Side-chain swaps in an antibody against a DUF3303 protein

The starting design is an antibody Fv, a pair of heavy and light variable domains, set against a largely helical face of a DUF3303 domain-containing protein from a Marinimicrobia bacterium. Every structure and change in binding described here is predicted, not measured.

Target sequence: MLFHITHTHSYQTCHGHDEAKKAKMVQAMESVDELGIKLIGMYVDPPGHKFYILMEADTMEQIVGFFDPLLELGDADVHPVMDFQAALAVLKKH

Starting design: VH: EVQLVESGGGLVQPGRSLRLSCTASGFYLGEYWMDWVRQAPGKGLEWVAEIRNKANNYHTEYAESVKGRFTISRDDSKSIVYLQMNSLRTEDTALYYCTRMLVIVFFDFYVKIMNVWGKGTTVTVSS VL: DIQMTQSPSSVSASVGDRVTITCRASQSISDNLNWYQQKPGKAPKLLIYKTKYLRSGVPSRFSGSGSGTDFTLTISSLQPEDFASYFCQQYNSDPYTFGGGTKVEME

In silico complex, binder last:
């Protein structure tokens, strides 16, 4: 199942005097392997303080596990999504 | 399970060529930078080459010792990284590891780590 | 190229000992240094990244410190599973370079 995620973080979280919290991003990025998540794309909007993440996972529990070290850094909006062609195939049922 | 499996090693004479393959599974290869690191028998580690992802224009870098002789490439649709090794020399004899690079940049917080390694494939260059 | 000089090349130690390994860079690498552990016949494993941050799952007996040109890896109380080779690696600039390694072996 595909999930589209927007993670919004404060400018202060991105700034240097809280390096221990920035290391939690490394922890989260490494956790994808153990959690069984496939990272498909990760994009940043530095002026907007957002990450845009596309990942493949089976359960919301895997998504929660990925964001657990990041809870202090901001909020995530999580949306299940479909591949466009797969959605068209479902919608074309006569 | 995340895995890197190298293949294509063997015994070759100096001046010959080999192509190493690294097959990735359990993750989407196209998001990651990928590197080759080699280790000569009883010696330390030597970085060989790197290829970046599509978002970074597949940029490549090489160790000076292999420039002009080795070419790193990738086919993300097949989940494979290649190392074409031409004009092989005896000093190229080593166990060749494929590695996955995790790169994170947060302003002044810059991290670059080889967080997944294969078991390696042995290349022996001998008369 | 940035040369990484690692010392000692080997150390004989007993379980419970404090072990200190040093790396010196030929020019400043800020704190852009990683430490890897390698057991015989195995691929290297990351222990510490960016000088001092422990990789998830690495025991707290491992610690890293330093900046600029001088760096240390410390094992506060050596355990049987810690007998291995250790490599520092700089990523400040291409080419990435490794130290020559330190073999920690049973006395």
């Amino acid at each position: 199942m595909l999930f589209h995620i927007t993670h919004t973080h404060s400018y202060q979280t991105c700034h240097g005097h809280d390096e221990a919290k920035k290391a939690k991003m490394v922890q989260a990025m490494e956790s994808v392997d153990e959690l069984g998540i496939k990272l498909i794309g990760m994009y940043v909007d530095p002026p907007g303080h957002k990450f845009y993440i596309l990942m493949e996972a089976d359960t919301m529990e895997q998504i929660v596990g990925f964001f657990d070290p990041l809870l202090e850094l901001g909020d995530a909006d999580v949306h299940p999504v479909m591949d466009f062609q797969a959605a068209l195939a479902v919608l074309k049922k006569h | 399970e995340v895995q890197l499996v190298e293949s294509g090693g063997g015994l070759v004479q100096p001046g010959r060529s080999l192509r190493l393959s690294c097959t990735a599974s359990g993750f989407y290869l196209g998001e990651y930078w990928m590197d080759w690191v080699r280790q000569a028998p009883g010696k330390g580690l030597e970085w060989v080459a790197e290829i970046r992802n599509k978002a970074n224009n597949y940029h490549t870098e090489y160790a000076e010792s292999v420039k002009g002789r080795f070419t790193i490439s990738r086919d993300d649709s097949k989940s494979i990284v290649y190392l074409q090794m031409n004009s092989l020399r005896t000093e190229d004899t080593a166990l060749y590891y494929c590695t996955r690079m995790l790169v994170i940049v947060f302003f002044d917080f810059y991290v670059k780590i080889m967080n997944v390694w294969g078991k390696g494939t042995t290349v022996t260059v001998s008369s | 190229d940035i040369q990484m000089t690692q010392s000692p090349s080997s150390v004989s130690a007993s379980v419970g000992d404090r072990v200190t390994i040093t790396c010196r860079a030929s020019q400043s690498i800020s704190d852009n240094l990683n430490w890897y552990q390698q057991k015989p016949g195995k691929a290297p494993k990351l222990l510490i990244y960016k000088t001092k941050y422990l990789r998830s799952g690495v025991p707290s007996r491992f610690s890293g410190s330093g900046s600029g040109t001088d760096f240390t890896l410390t094992i506060s109380s050596l355990q049987p599973e810690d007998f291995a080779s250790y490599f520092c690696q700089q990523y400040n600039s291409d080419p990435y370079t490794f130290g020559g390694g330190t073999k920690v072996e049973m006395e």

Residues are numbered sequentially along each chain. The long CDR-H3 loop lays heavy Leu102, Ile104, Phe106, Phe109 and Val111 over a patch around target Met25, Val26 and Met29. Salt bridges join heavy Arg100 to target Asp33 and heavy Asp108 to target Lys22. CDR-H1 rests on a target strand, while CDR-L2 meets target Glu19, Ala23 and Glu30.

1. Light Arg55Lys, in CDR-L2, is predicted to be strongly deleterious. Arginine lies against target Glu30 and forms a salt bridge with it, whereas lysine cannot be placed reliably. Keeping the positive charge is apparently not enough.

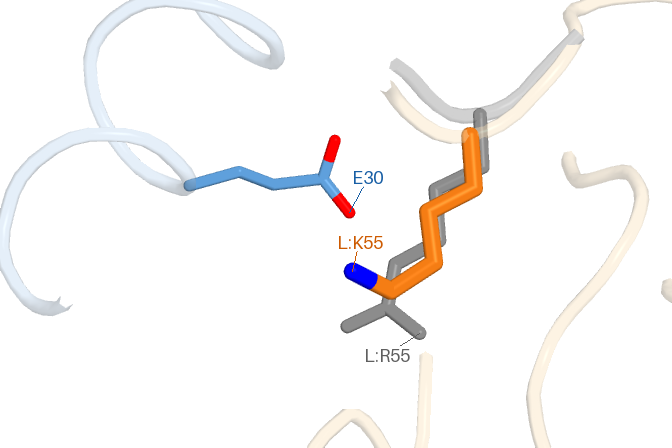
Light Arg55Lys beside target Glu30, with the old side chain in gray, the new one in orange and the target in blue. Each close-up shows one of several predicted models, with close polar atoms joined by dashes; only those that persist from model to model count as bonds in the text.

2. Heavy Tyr28His, in CDR-H1, is disfavored by the calculation. Tyrosine rests on target Ile40; histidine instead meets target Lys38 and hydrogen bonds to target Glu56. The new polar contact seems a poor trade for covering a hydrophobic side chain.

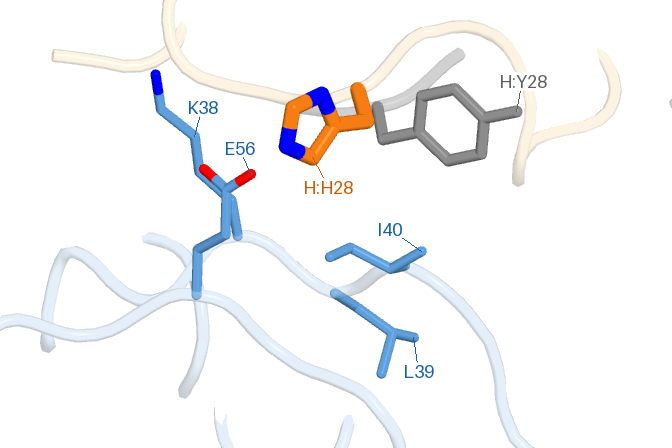
Heavy Tyr28His with target Lys38, Leu39, Ile40 and Glu56.

3. With heavy Phe106Trp, in CDR-H3, predicted affinity rises. Phenylalanine touches target Lys22, Met25 and Phe51. Tryptophan keeps these, extends to target His9, Thr13, Cys14 and Leu73, and hydrogen bonds to that histidine. Its larger ring probably fills the site better while offering an NH donor. Elsewhere, heavy Phe107 reaches target His15, and light Tyr49 hydrogen bonds to the backbone of target Ala23. The swap enters the working design.

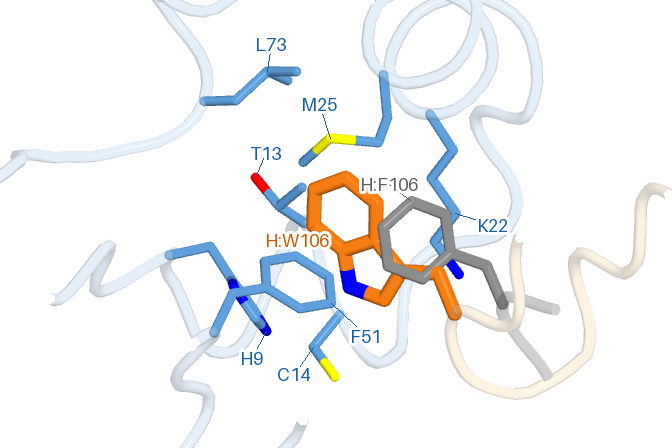
Heavy Phe106Trp among target His9, Thr13, Cys14, Lys22, Met25, Phe51 and Leu73.

4. Heavy Trp106Ser is expected to give a far weaker binder. Serine only grazes target Lys22 and gives up the ring's other contacts. Heavy Phe107 also loses target Cys14 and His15, suggesting that the large ring helps seat its neighbor. Tryptophan stays.

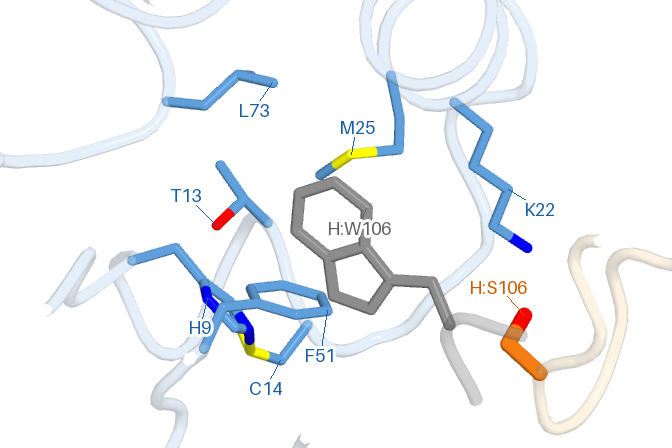
Heavy Trp106Ser with target residues including His9, Lys22, Met25 and Phe51.

5. Light Arg55Lys, now tried alongside heavy Trp106, lowers predicted affinity. Lysine makes only glancing contact with target Glu30, and the salt bridge disappears. Arginine's longer reach and broad guanidinium group may suit this carboxylate better, and it is retained.

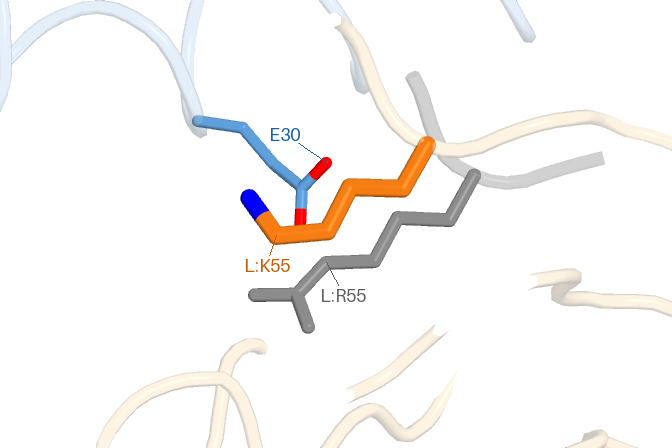
Light Arg55Lys next to target Glu30.

6. With heavy Tyr28Asp, the modelled interface deteriorates sharply. Aspartate touches target Lys38 in place of Ile40, heavy Glu31 loses target Gly41, and heavy Trp106 packs less fully. A short, charged side chain is probably ill suited to covering isoleucine, and the swap is dropped.

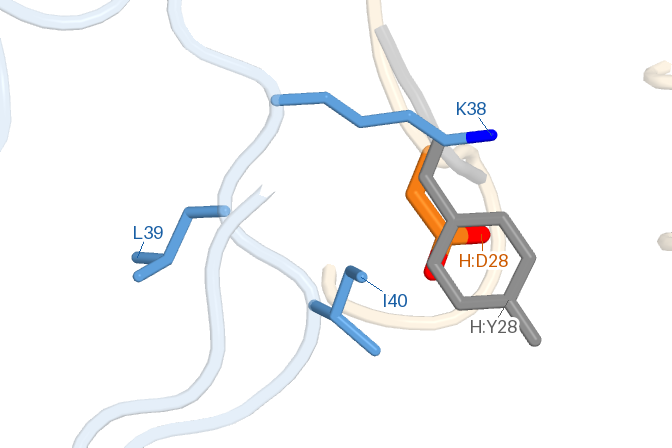
Heavy Tyr28Asp with target Lys38, Leu39 and Ile40.

7. Heavy Glu31His, in CDR-H1, is predicted to be deleterious. Glutamate lies on target Leu39 and Gly41, but histidine keeps only the leucine, and light Tyr53 stops packing against target Glu19. Gains elsewhere, including a hydrogen bond from heavy Tyr28 to target Glu56, apparently fail to compensate. The working design is unchanged.

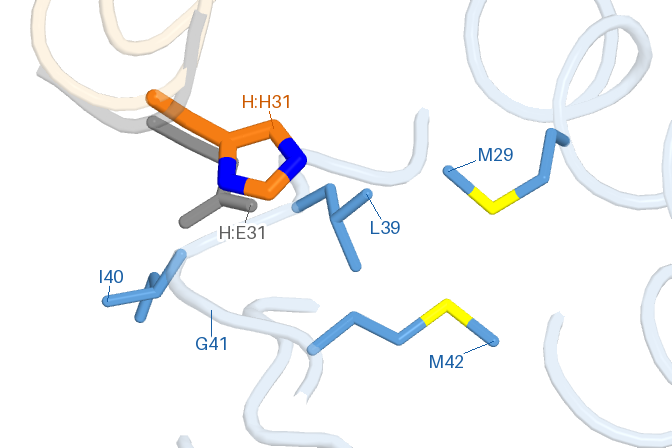
Heavy Glu31His near target Met29, Leu39, Ile40, Gly41 and Met42.

8. Heavy Asn115Asp, in CDR-H3, is strongly disfavored by the calculation. Asparagine hydrogen bonds to target Glu30, whereas aspartate puts a negative charge beside it. The binder shifts, and light Arg55 loses its packing against that glutamate. Repulsion is the likely cause, and asparagine stays.

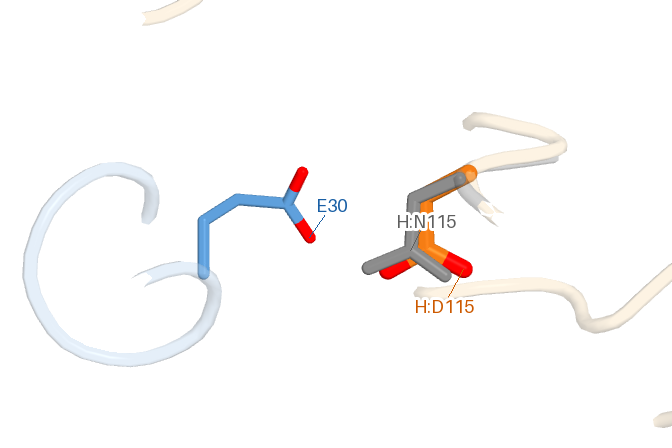
Heavy Asn115Asp beside target Glu30.

9. Light Tyr53Phe, in CDR-L2, is predicted to be beneficial. Removing the hydroxyl costs a hydrogen bond to target Glu19, but the ring still lies on target Glu19 and Ala23 and now meets Ala20 too. Packing against these alanines may be worth more than a hydrogen bond that competes with water. The swap is carried forward.

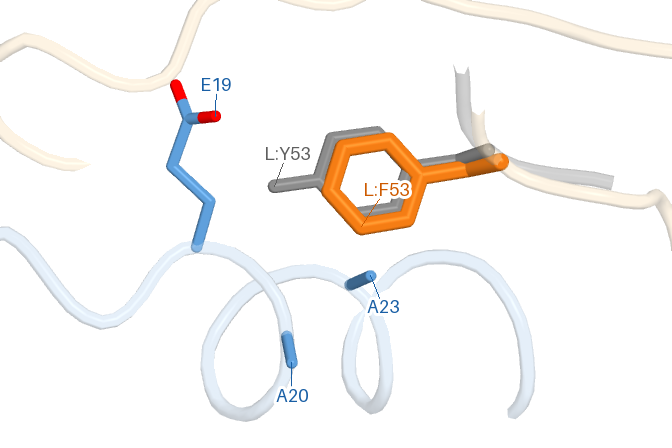
Light Tyr53Phe with target Glu19, Ala20 and Ala23.

10. With heavy Glu31Phe, the modelled interface improves. In the working design, glutamate touches target Leu39, Ile40 and Gly41. Phenylalanine holds these and adds target Met29 and Met42, spanning helix and strand. A nonpolar ring plausibly suits this greasy surface better than a carboxylate, and it joins the working design.

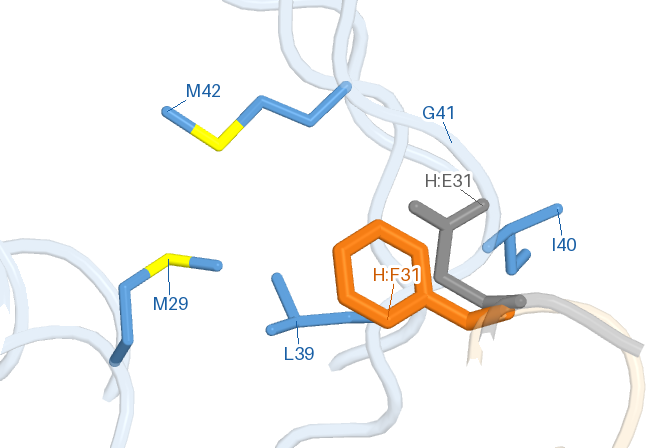
Heavy Glu31Phe among target Met29, Leu39, Ile40, Gly41 and Met42.

11. Heavy Phe109Val, in CDR-H3, is expected to give a weaker binder. Phenylalanine runs along target Glu19, Lys22, Ala23 and Val26; valine reaches only the lysine. Heavy Trp106 also loses its hydrogen bond to target His9 and its contact with target Thr13 and Cys14, so the rings may support each other. Phenylalanine remains.

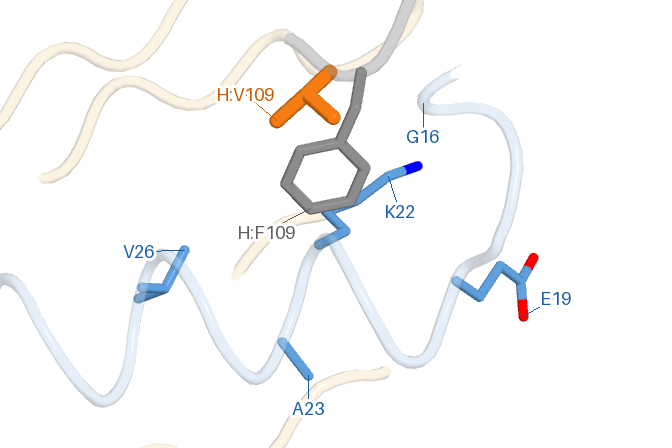
Heavy Phe109Val with target Gly16, Glu19, Lys22, Ala23 and Val26.

12. With heavy Tyr32Ser, in CDR-H1, predicted affinity falls. Tyrosine merely brushes target Val32 and Leu39, and serine makes no lasting contact. Such faint contacts do not readily explain the result, though the ring might help shape its loop. Tyrosine is kept.

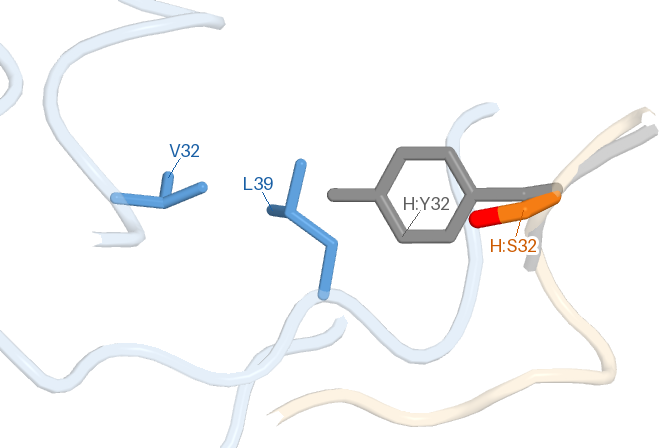
Heavy Tyr32Ser near target Val32 and Leu39.

13. Heavy Tyr28Phe is predicted to be neutral. Both rings rest on target Ile40. Taken with the histidine and aspartate trials, this suggests that the hydrophobic ring matters and the hydroxyl adds little. The working design keeps tyrosine.

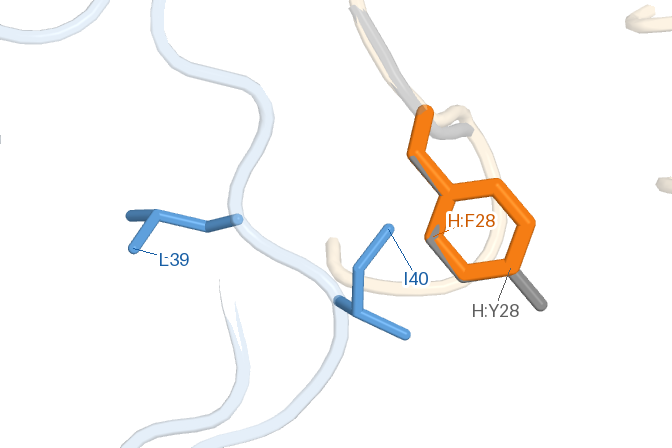
Heavy Tyr28Phe beside target Leu39 and Ile40.

14. Heavy Val116Leu, at the end of CDR-H3, leaves predicted affinity about the same. Valine just skims target Asp33, and leucine has no consistent partner on the target. The position appears peripheral, and valine stays.

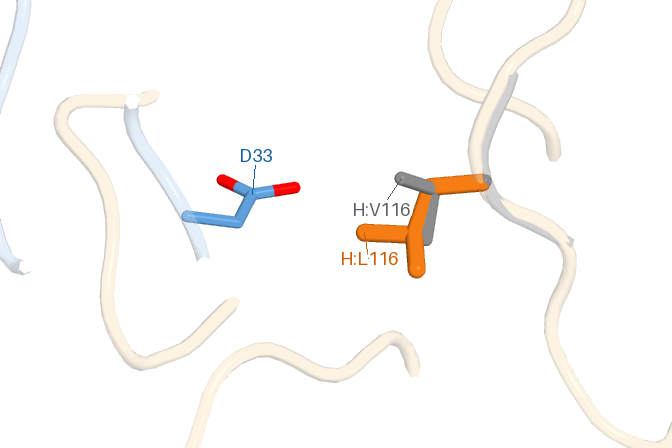
Heavy Val116Leu with target Asp33.

15. Heavy Phe31Asn is predicted to be highly deleterious. Of the patch that phenylalanine covers, asparagine retains only target Ile40, and heavy Trp106 loses its hydrogen bond to target His9. The amide is probably too small and polar for this surface, and it is not adopted.

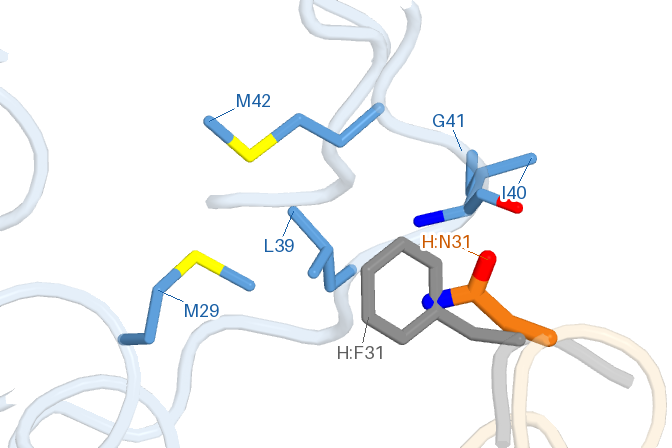
Heavy Phe31Asn with target Met29, Leu39, Ile40, Gly41 and Met42.

16. Heavy Phe109Ile is disfavored by the calculation. Like valine, isoleucine reaches only target Lys22, and heavy Trp106 suffers the same losses. Hydrophobicity alone seems insufficient, since neither branched side chain covers the helix as the flat ring does. Phenylalanine stays.

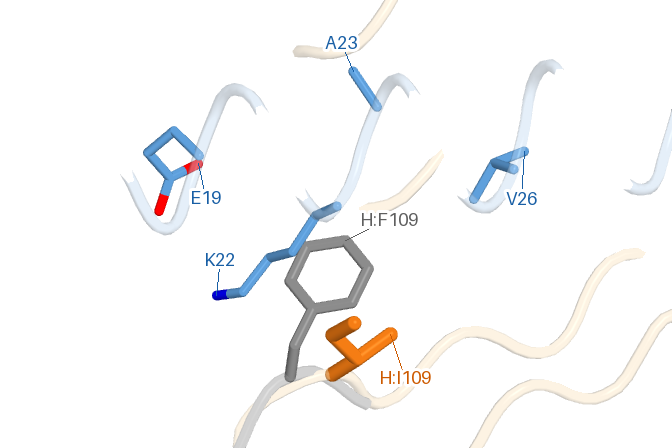
Heavy Phe109Ile with target Glu19, Lys22, Ala23 and Val26.

The best design combines heavy Phe106Trp, light Tyr53Phe and heavy Glu31Phe. It is expected to be a much stronger binder than the starting design, and its interface is modelled with confidence.

Final design: VH: EVQLVESGGGLVQPGRSLRLSCTASGFYLGFYWMDWVRQAPGKGLEWVAEIRNKANNYHTEYAESVKGRFTISRDDSKSIVYLQMNSLRTEDTALYYCTRMLVIVWFDFYVKIMNVWGKGTTVTVSS VL: DIQMTQSPSSVSASVGDRVTITCRASQSISDNLNWYQQKPGKAPKLLIYKTKFLRSGVPSRFSGSGSGTDFTLTISSLQPEDFASYFCQQYNSDPYTFGGGTKVEME

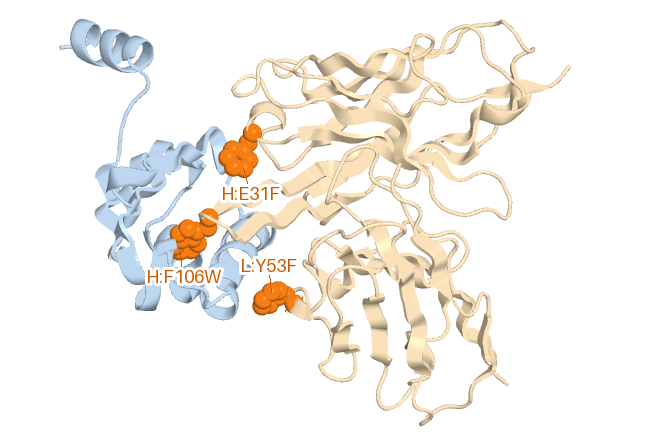
The whole final complex, with the target in pale blue, the binder in pale orange and the side chains that differ from the start as orange spheres.

Against this target, the predictions favor aromatic side chains that cover broad, mostly nonpolar surfaces. They prefer tryptophan at heavy 106, reaching target His9, Met25 and Phe51; phenylalanine at heavy 109 and light 53, along the helix around target Ala23; and phenylalanine at heavy 31, against target Met29 and Met42. Tyrosine or phenylalanine serves at heavy 28, over target Ile40, and tyrosine is preferred to serine at heavy 32 despite its slight contact.

Around target Glu30, the calculation favors specific polar partners: arginine at light 55 and a neutral hydrogen-bond donor, asparagine, at heavy 115. The changes it argues against are lysine in place of that arginine, a negative charge beside that glutamate, and small, polar or branched side chains in place of the interface rings.